Scientist: The target is FagA protein from Aquabacterium: MERWDFLAMRVRCALYPDDPRVIDQLFTMGGWLHDSGDACAWDVAHRTANVLMDTAEDTALPWQWRCQCLDQVARPLGVMQHIGRMSDAPPHMSSEYRRITQALVQRLSALEIHRESW

The starting nanobody, numbered straight along the chain, is: DVQLVESGGGLVQPGGSLRLSCAASGRYFDFQSFGWFRQAPGKAREFVVAINFLGKTRDAVSLEGRFTISRDNAKNTVYLQINSLRPEDTAVYYCASRVGFLLRGVPSPDYYDYWGQGTLVTVSS

Backbone model:
């Protein structure tokens, strides 16, 4: 988790705004934490989605970085959707996924990034 | 990966109507934006209409509102309703999509990552 937190901070603070590979490193680290048993795949994916959304919503950060983070939010949501559809998923996982994505859609509809493009 | 399959093309008389379907496979449908493009023989691929993951639509102004896009997230399907068909609407119609929440550049073909094989619409008397 500490290494994941370092990568998340690099994303959240836009330390490398011209290099989207930091986002890929964050996903790779999340996979390693799950494979080693150090973190639940659902929890890591949910935290990753929130880091990307919080970054996209931060108007103090470079516009292009915010757009790249926003474009990557679908990846951790896809992981959560897959987990929720598994036959051994906790009974409430699908409804929790829907709750998370509904809340996220409201945040997306409020973002100023979309107003000029659509 | 996402796969898109168009259907519903065919021969239609001028003034008629036609509904095309685009079946999207895979996960992420709820997070995709979809566009319809068309390509007449010897011409560049042309933007027709798009729908984003929020359900908001945008159409090409030159098509005078004759083209309507809709989506059915329960069926993972996108539709194109074409009304008041004209001979110049004869083209191969392509469904395209992008996974993600960024919405800049929607009329450009470069915005879309995934494309179907197309369905031919022919308008003749």

All structures and binding effects here are computed by a prediction model, not measured at the bench.

Scientist: The first trial puts R27S, F31M and R98M into the binder. What do the old residues touch, and how does it fare?

Colleague: Their contacts are unknown, since the model cannot place the starting design reliably. The variant underperforms in silico and has no dependable pose either, so the structures offer no explanation.

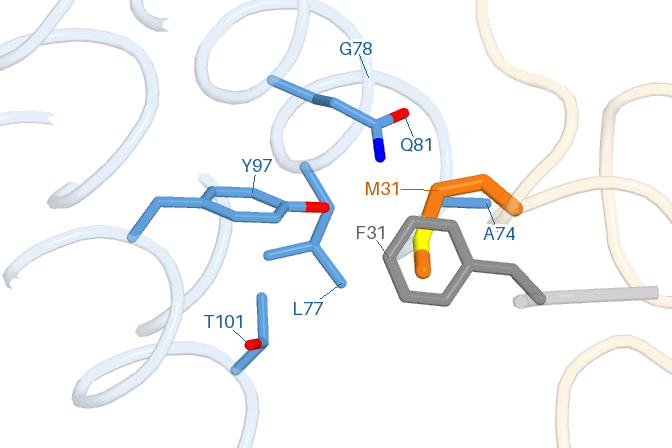
F31M near target A74, L77, Y97 and T101, with the old side chain gray, the new one orange and target residues blue. Throughout, dashed lines are the polar contacts of just the one model drawn; only those that persist from model to model count as bonds in the text.

Scientist: What about S33I alone, in CDR1, where the serine's contacts are likewise unknown?

Colleague: Predicted affinity is higher, and this becomes the parent sequence. The binder now settles onto the target, although I33 makes no consistent contact itself. A branched, hydrophobic side chain here may help indirectly by supporting the binding loops.

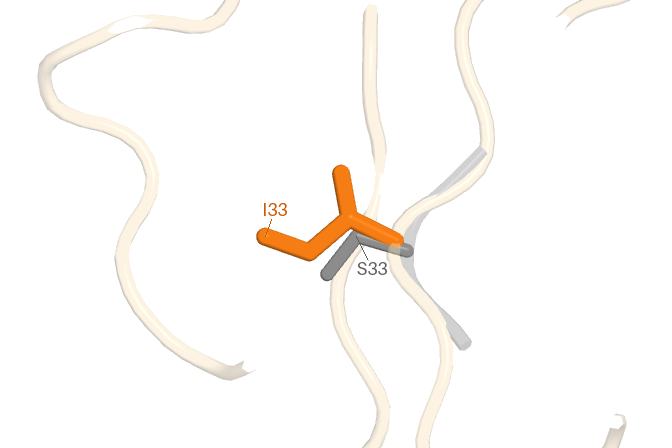
S33I, with the old binder laid onto the new pose and no target residue close enough to draw.

Scientist: Next come R27S, Y28W and L103I. What is being replaced?

Colleague: R27 hydrogen-bonds to target H82, Y28 lies against target R75 and G78, and L103 rests on target W118. The variant is less likely to bind, by the model. S27 has no lasting contact, W28 only grazes target Q81, and I103 meets target S117 and W118. Loosening CDR1 could be the cost, but the mutations cannot be separated.

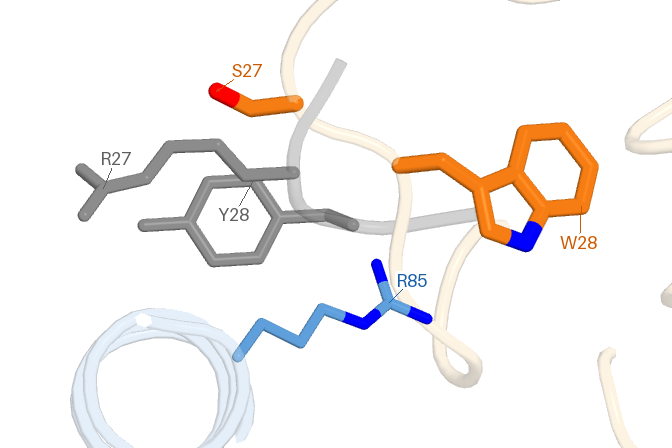
Y28W and R27S near target R85, with the old binder laid onto the new pose.

Scientist: In CDR3, F101 sits against target L70, V73, A74 and L108. What does F101L do?

Colleague: It outperforms the parent sequence in silico and is carried forward. L101 nestles against target D71, V73 and A74, and its backbone forms hydrogen bonds with D71. Binder L103 also gains a backbone hydrogen bond to target S117. Leucine stays hydrophobic while shedding the rigid ring, which probably lets the loop seat closely enough for these bonds.

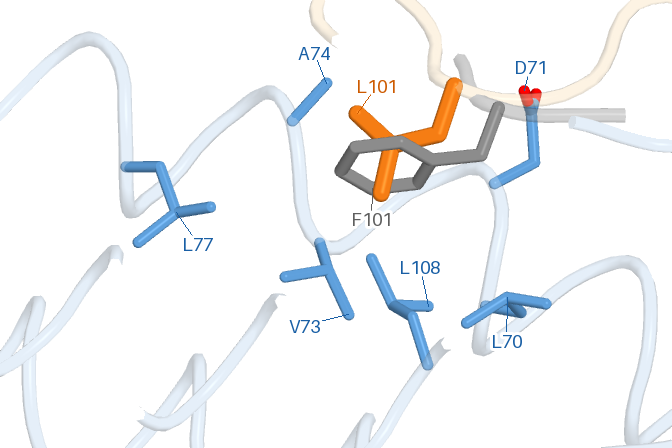
F101L among target L70, D71, V73, A74 and L108.

Scientist: How about Y28F, K56R and R104L together?

Colleague: Beforehand, Y28 touches target G78, K56 in CDR2 touches target W118, and R104 touches target W63 and S117. Predicted affinity is lower with the three. The new residues keep all those partners, and L104 adds target C67, so the contacts don't account for the drop.

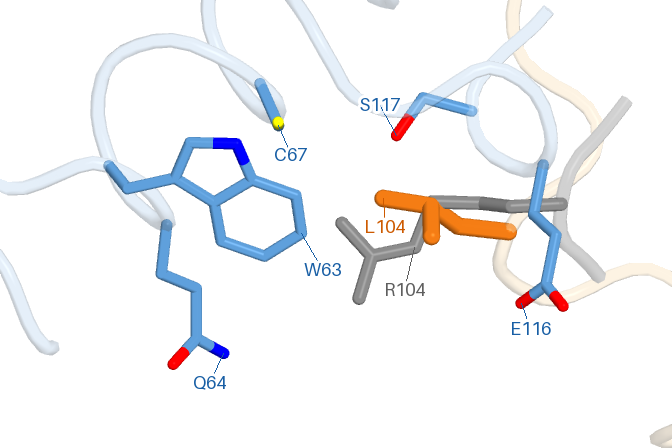
R104L near target W63, C67 and S117.

Scientist: The next trial combines F29L, D30V and R58T. Are those at the interface?

Colleague: D30 is, hydrogen-bonding to target Q81 through both side chain and backbone. F29 just brushes Q81, and R58 has no regular partner. The variant underperforms badly in silico, and the model can no longer place it with confidence. Valine cannot make aspartate's side-chain hydrogen bond, though the other mutations may matter as much.

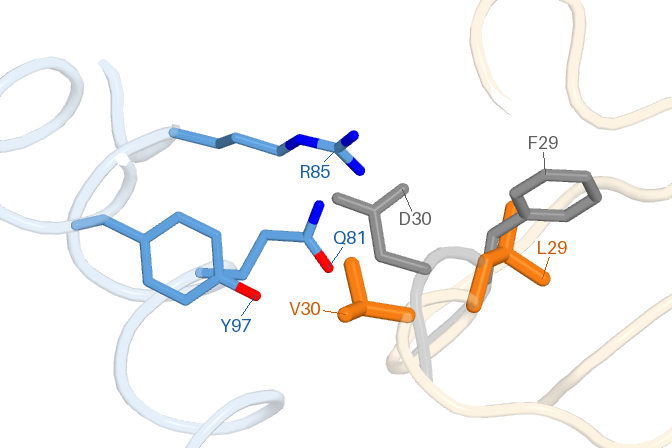
D30V and F29L near target Q81, R85 and Y97.

Scientist: Binder G100 makes only light contact with target D71 and A74. What happens with G100L?

Colleague: Predicted affinity is far lower, and no reliable pose remains. Light contact need not mean spare room. Glycine may be what lets CDR3 lie so close to this helix, or the loop may need a backbone bend that other residues adopt poorly.

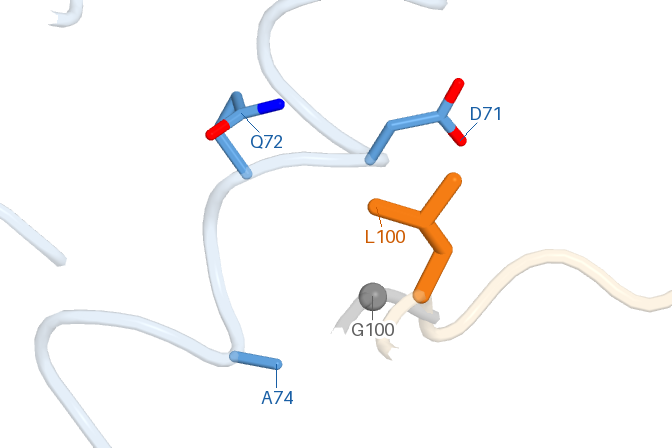
G100L beside target D71, Q72 and A74.

Scientist: And D30N, F53Y and L101Y?

Colleague: D30 holds target Q81, F53 in CDR2 leans on target L108, and L101 has its hydrogen bonds to target D71. By the model, this variant is much less likely to bind, and its placement is uncertain. Tyrosine returns a ring to position 101, where leucine is favored over phenylalanine, and both tyrosines bring hydroxyls toward hydrophobic surface. Those are plausible costs, but neither is isolated.

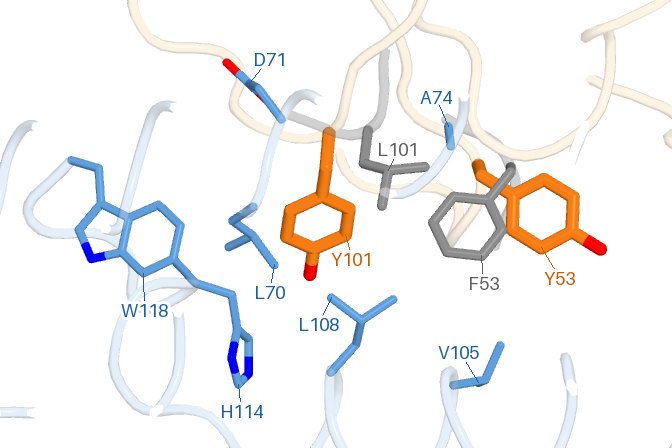
L101Y and F53Y near target L70, D71, A74 and L108.

Scientist: What does K56R do by itself, given that the lysine rests on target W118?

Colleague: Predicted affinity is about the same, so the parent sequence stays. R56 rests on W118 too. Both side chains are long and positively charged, and they seem interchangeable in this setting.

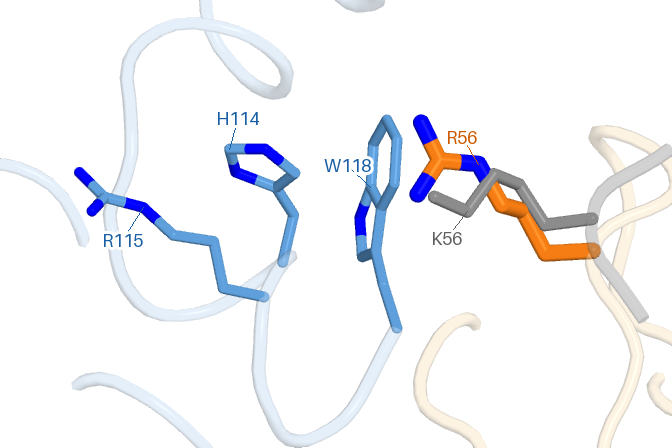
K56R near target H114, R115 and W118.

Scientist: And R104L by itself, replacing the arginine that touches target W63 and S117?

Colleague: It performs on a par with the parent sequence in silico and is not kept. L104 gives up the W63 contact and forms a backbone hydrogen bond with S117, so the charge appears dispensable. With K56R also neutral, the earlier drop from these two plus Y28F points to Y28F or to the combination.

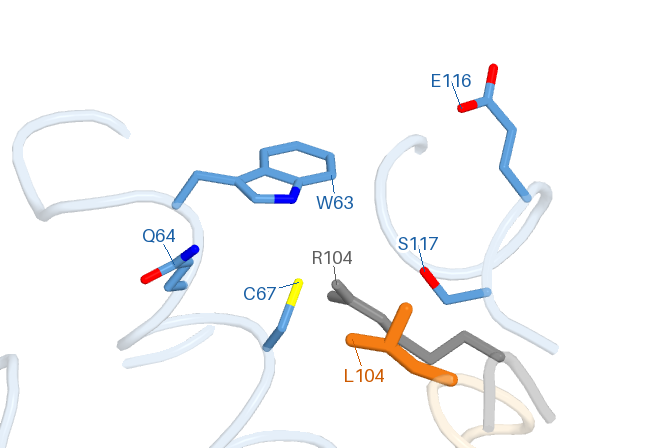
R104L beside target W63, C67 and S117.

Scientist: Now take N52D, L101I and R104N. Where do they start from?

Colleague: N52 skims target W118, L101 is bonded to target D71, and R104 meets target W63 and S117. The variant falls far behind in silico. I101 shifts toward target L70 and L108 and loses the backbone-to-backbone bond with D71. D52 and N104 make only faint contacts, and binder L103 loses its bond to S117. Isoleucine branches next to the backbone and may distort the loop, although the other mutations could contribute.

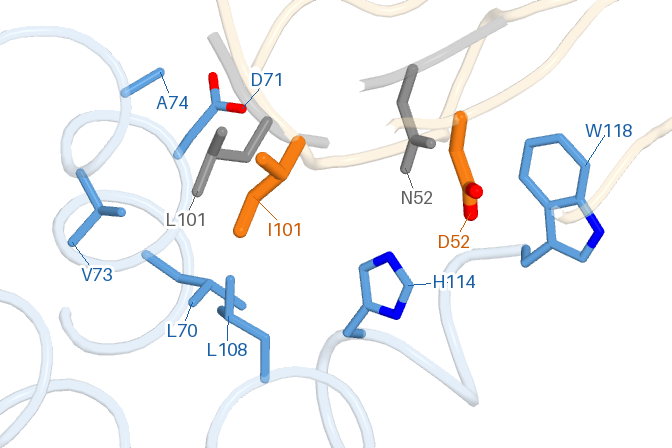
L101I and N52D near target L70, D71, L108, H114 and W118.

Scientist: What if R104G removes the side chain that reaches target W63 and S117 altogether?

Colleague: Predicted affinity is lower. G104 hardly reaches S117, and the losses spread: binder L101 drops its backbone-to-backbone bond with target D71, and binder L102 leaves target L70. Since leucine is tolerated here, my inference is that glycine makes the loop too flexible.

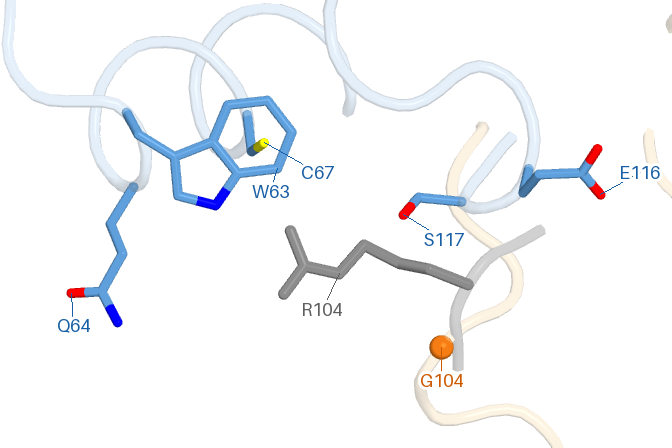
R104G near target W63, C67 and S117.

Scientist: How does D30V fare alone, at the residue that hydrogen-bonds to target Q81?

Colleague: The model rates it less likely to bind. V30 still touches Q81, but the hydrogen bonds are gone, and several CDR3 contacts go too. That suggests a polar anchor here helps position the whole binder. The drop is smaller than with F29L and R58T included, so one or both of those probably add harm.

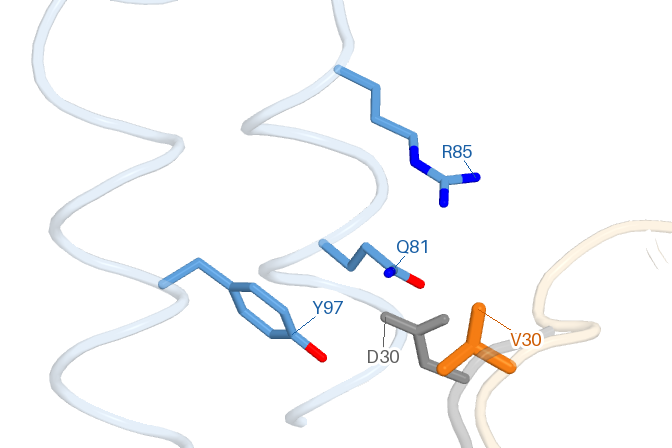
D30V near target Q81, R85 and Y97.

Scientist: Back at G100, with its light touch on target D71 and A74, what does G100K give?

Colleague: It underperforms by a wide margin in silico, with no trustworthy pose. Lysine could in principle pair with D71, but any such benefit seems outweighed by having to accommodate a side chain.

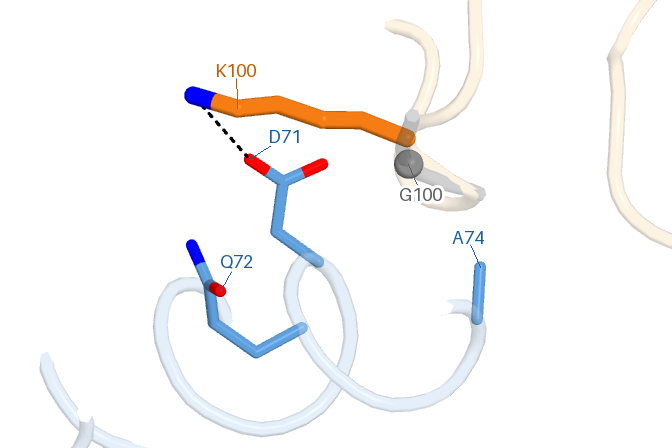
G100K beside target D71, Q72 and A74.

Scientist: The next trial joins K56R with S108T and Y111D in CDR3. What do the originals contact?

Colleague: K56 lies on target W118, binder S108 has no stable partner, and Y111 grazes target D71. Predicted affinity is far higher, and all three enter the parent sequence. R56 now lies along target R115 and hydrogen-bonds to its backbone, while binder R104 moves from target W63 to W118. Neither T108 nor D111 contacts the target consistently. Because K56R alone is neutral, the gain appears to need at least one of them, perhaps through reshaping CDR3, but the contacts don't settle it.

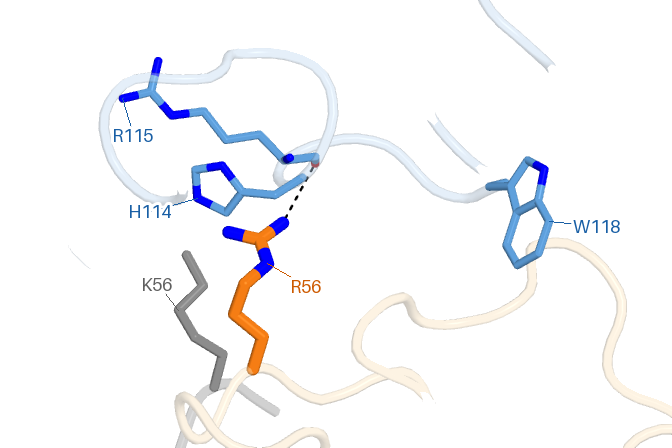
K56R beside target H114, R115 and W118.

Scientist: In this parent sequence, G100 still sits lightly against target D71 and A74. What about G100Q?

Colleague: It is far less likely to bind, by the model, which finds no convincing placement. A neutral, polar side chain seems no easier to fit than a charged one.

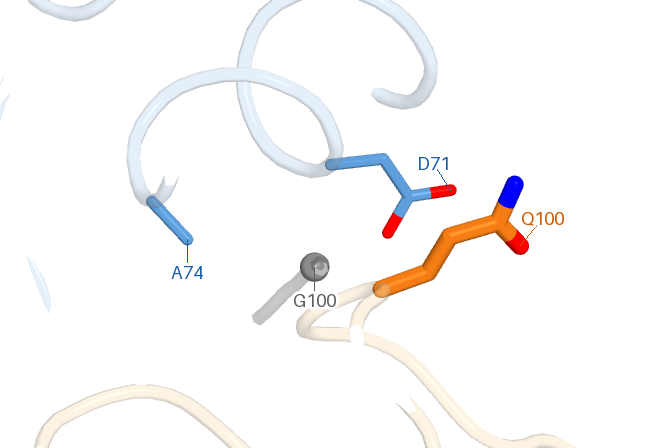
G100Q near target D71 and A74.

Scientist: And G100I, at that same spot by target D71 and A74?

Colleague: Predicted affinity is again much lower, and the pose is unresolved. Leucine, lysine, glutamine and isoleucine differ in chemistry yet share this result, which points to space or backbone shape as the constraint.

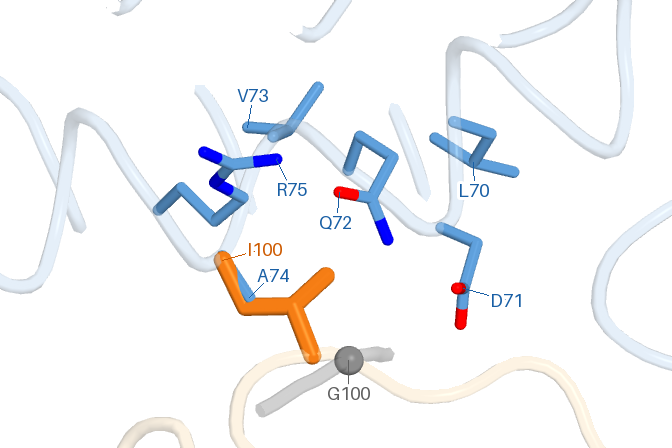
G100I near target D71, A74 and R75, with the variant laid onto the earlier design's pose.

Scientist: What does L102S replace?

Colleague: A leucine that fits among target C67, L70, D71, H114 and W118, with a backbone hydrogen bond to D71. The serine variant underperforms heavily in silico, and the model loses a definite pose. Serine is probably too small and polar to fill this largely hydrophobic site.

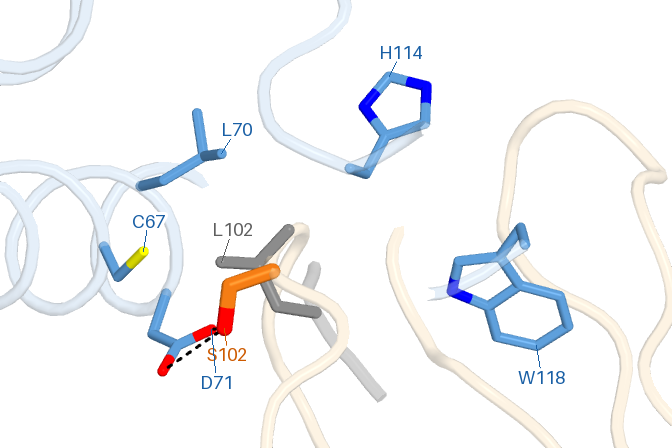
L102S among target C67, L70, D71, H114 and W118.

Scientist: Which design comes out best overall?

Colleague: The one carrying S33I, K56R, F101L, S108T and Y111D. It far outperforms the start in silico and has a confidently predicted interface. Its sequence is: DVQLVESGGGLVQPGGSLRLSCAASGRYFDFQIFGWFRQAPGKAREFVVAINFLGRTRDAVSLEGRFTISRDNAKNTVYLQINSLRPEDTAVYYCASRVGLLLRGVPTPDDYDYWGQGTLVTVSS

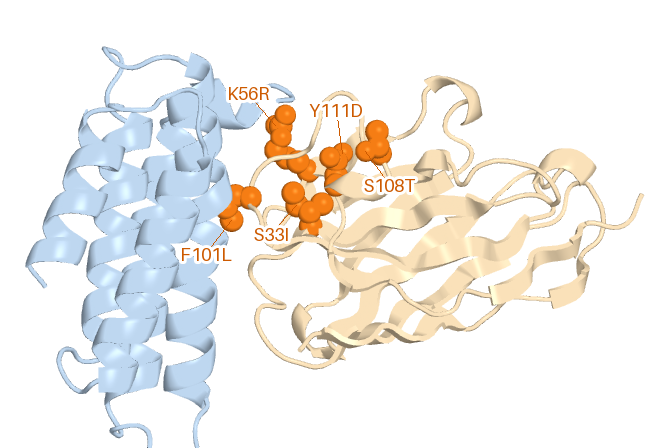
The whole final complex, with the target pale blue, the binder pale orange and side chains that differ from the start as orange spheres.

Scientist: So what does this target want from a binder?

Colleague: The predictions favor a CDR3 seated closely around target D71. Binder R98 forms a salt bridge with it, and the backbones of L101 and L102 hydrogen-bond to it. Leucine suits both positions, with L101 against target V73 and A74, and L102 between the helix and target H114 and W118. Binder V99 covers target A74 and R75, while L103 and R104 engage target W118.

Around that core, the model favors aspartate at binder position 30, hydrogen-bonding to target Q81 and Y97. Binder F31 covers target A74, L77, Y97 and T101, and F53 meets target L108, though neither is tested alone. Binder R27 and Y28 touch target H82 and G78, and R56 reaches the backbone of target R115. I33 is favored without direct contact, as are T108 and D111 in combination with R56.

On the binder, the predictions argue against replacing G100 with anything bulky, putting a ring at 101 or a small polar residue at 102, using glycine at 104, and giving up the hydrogen-bonding side chain at 30.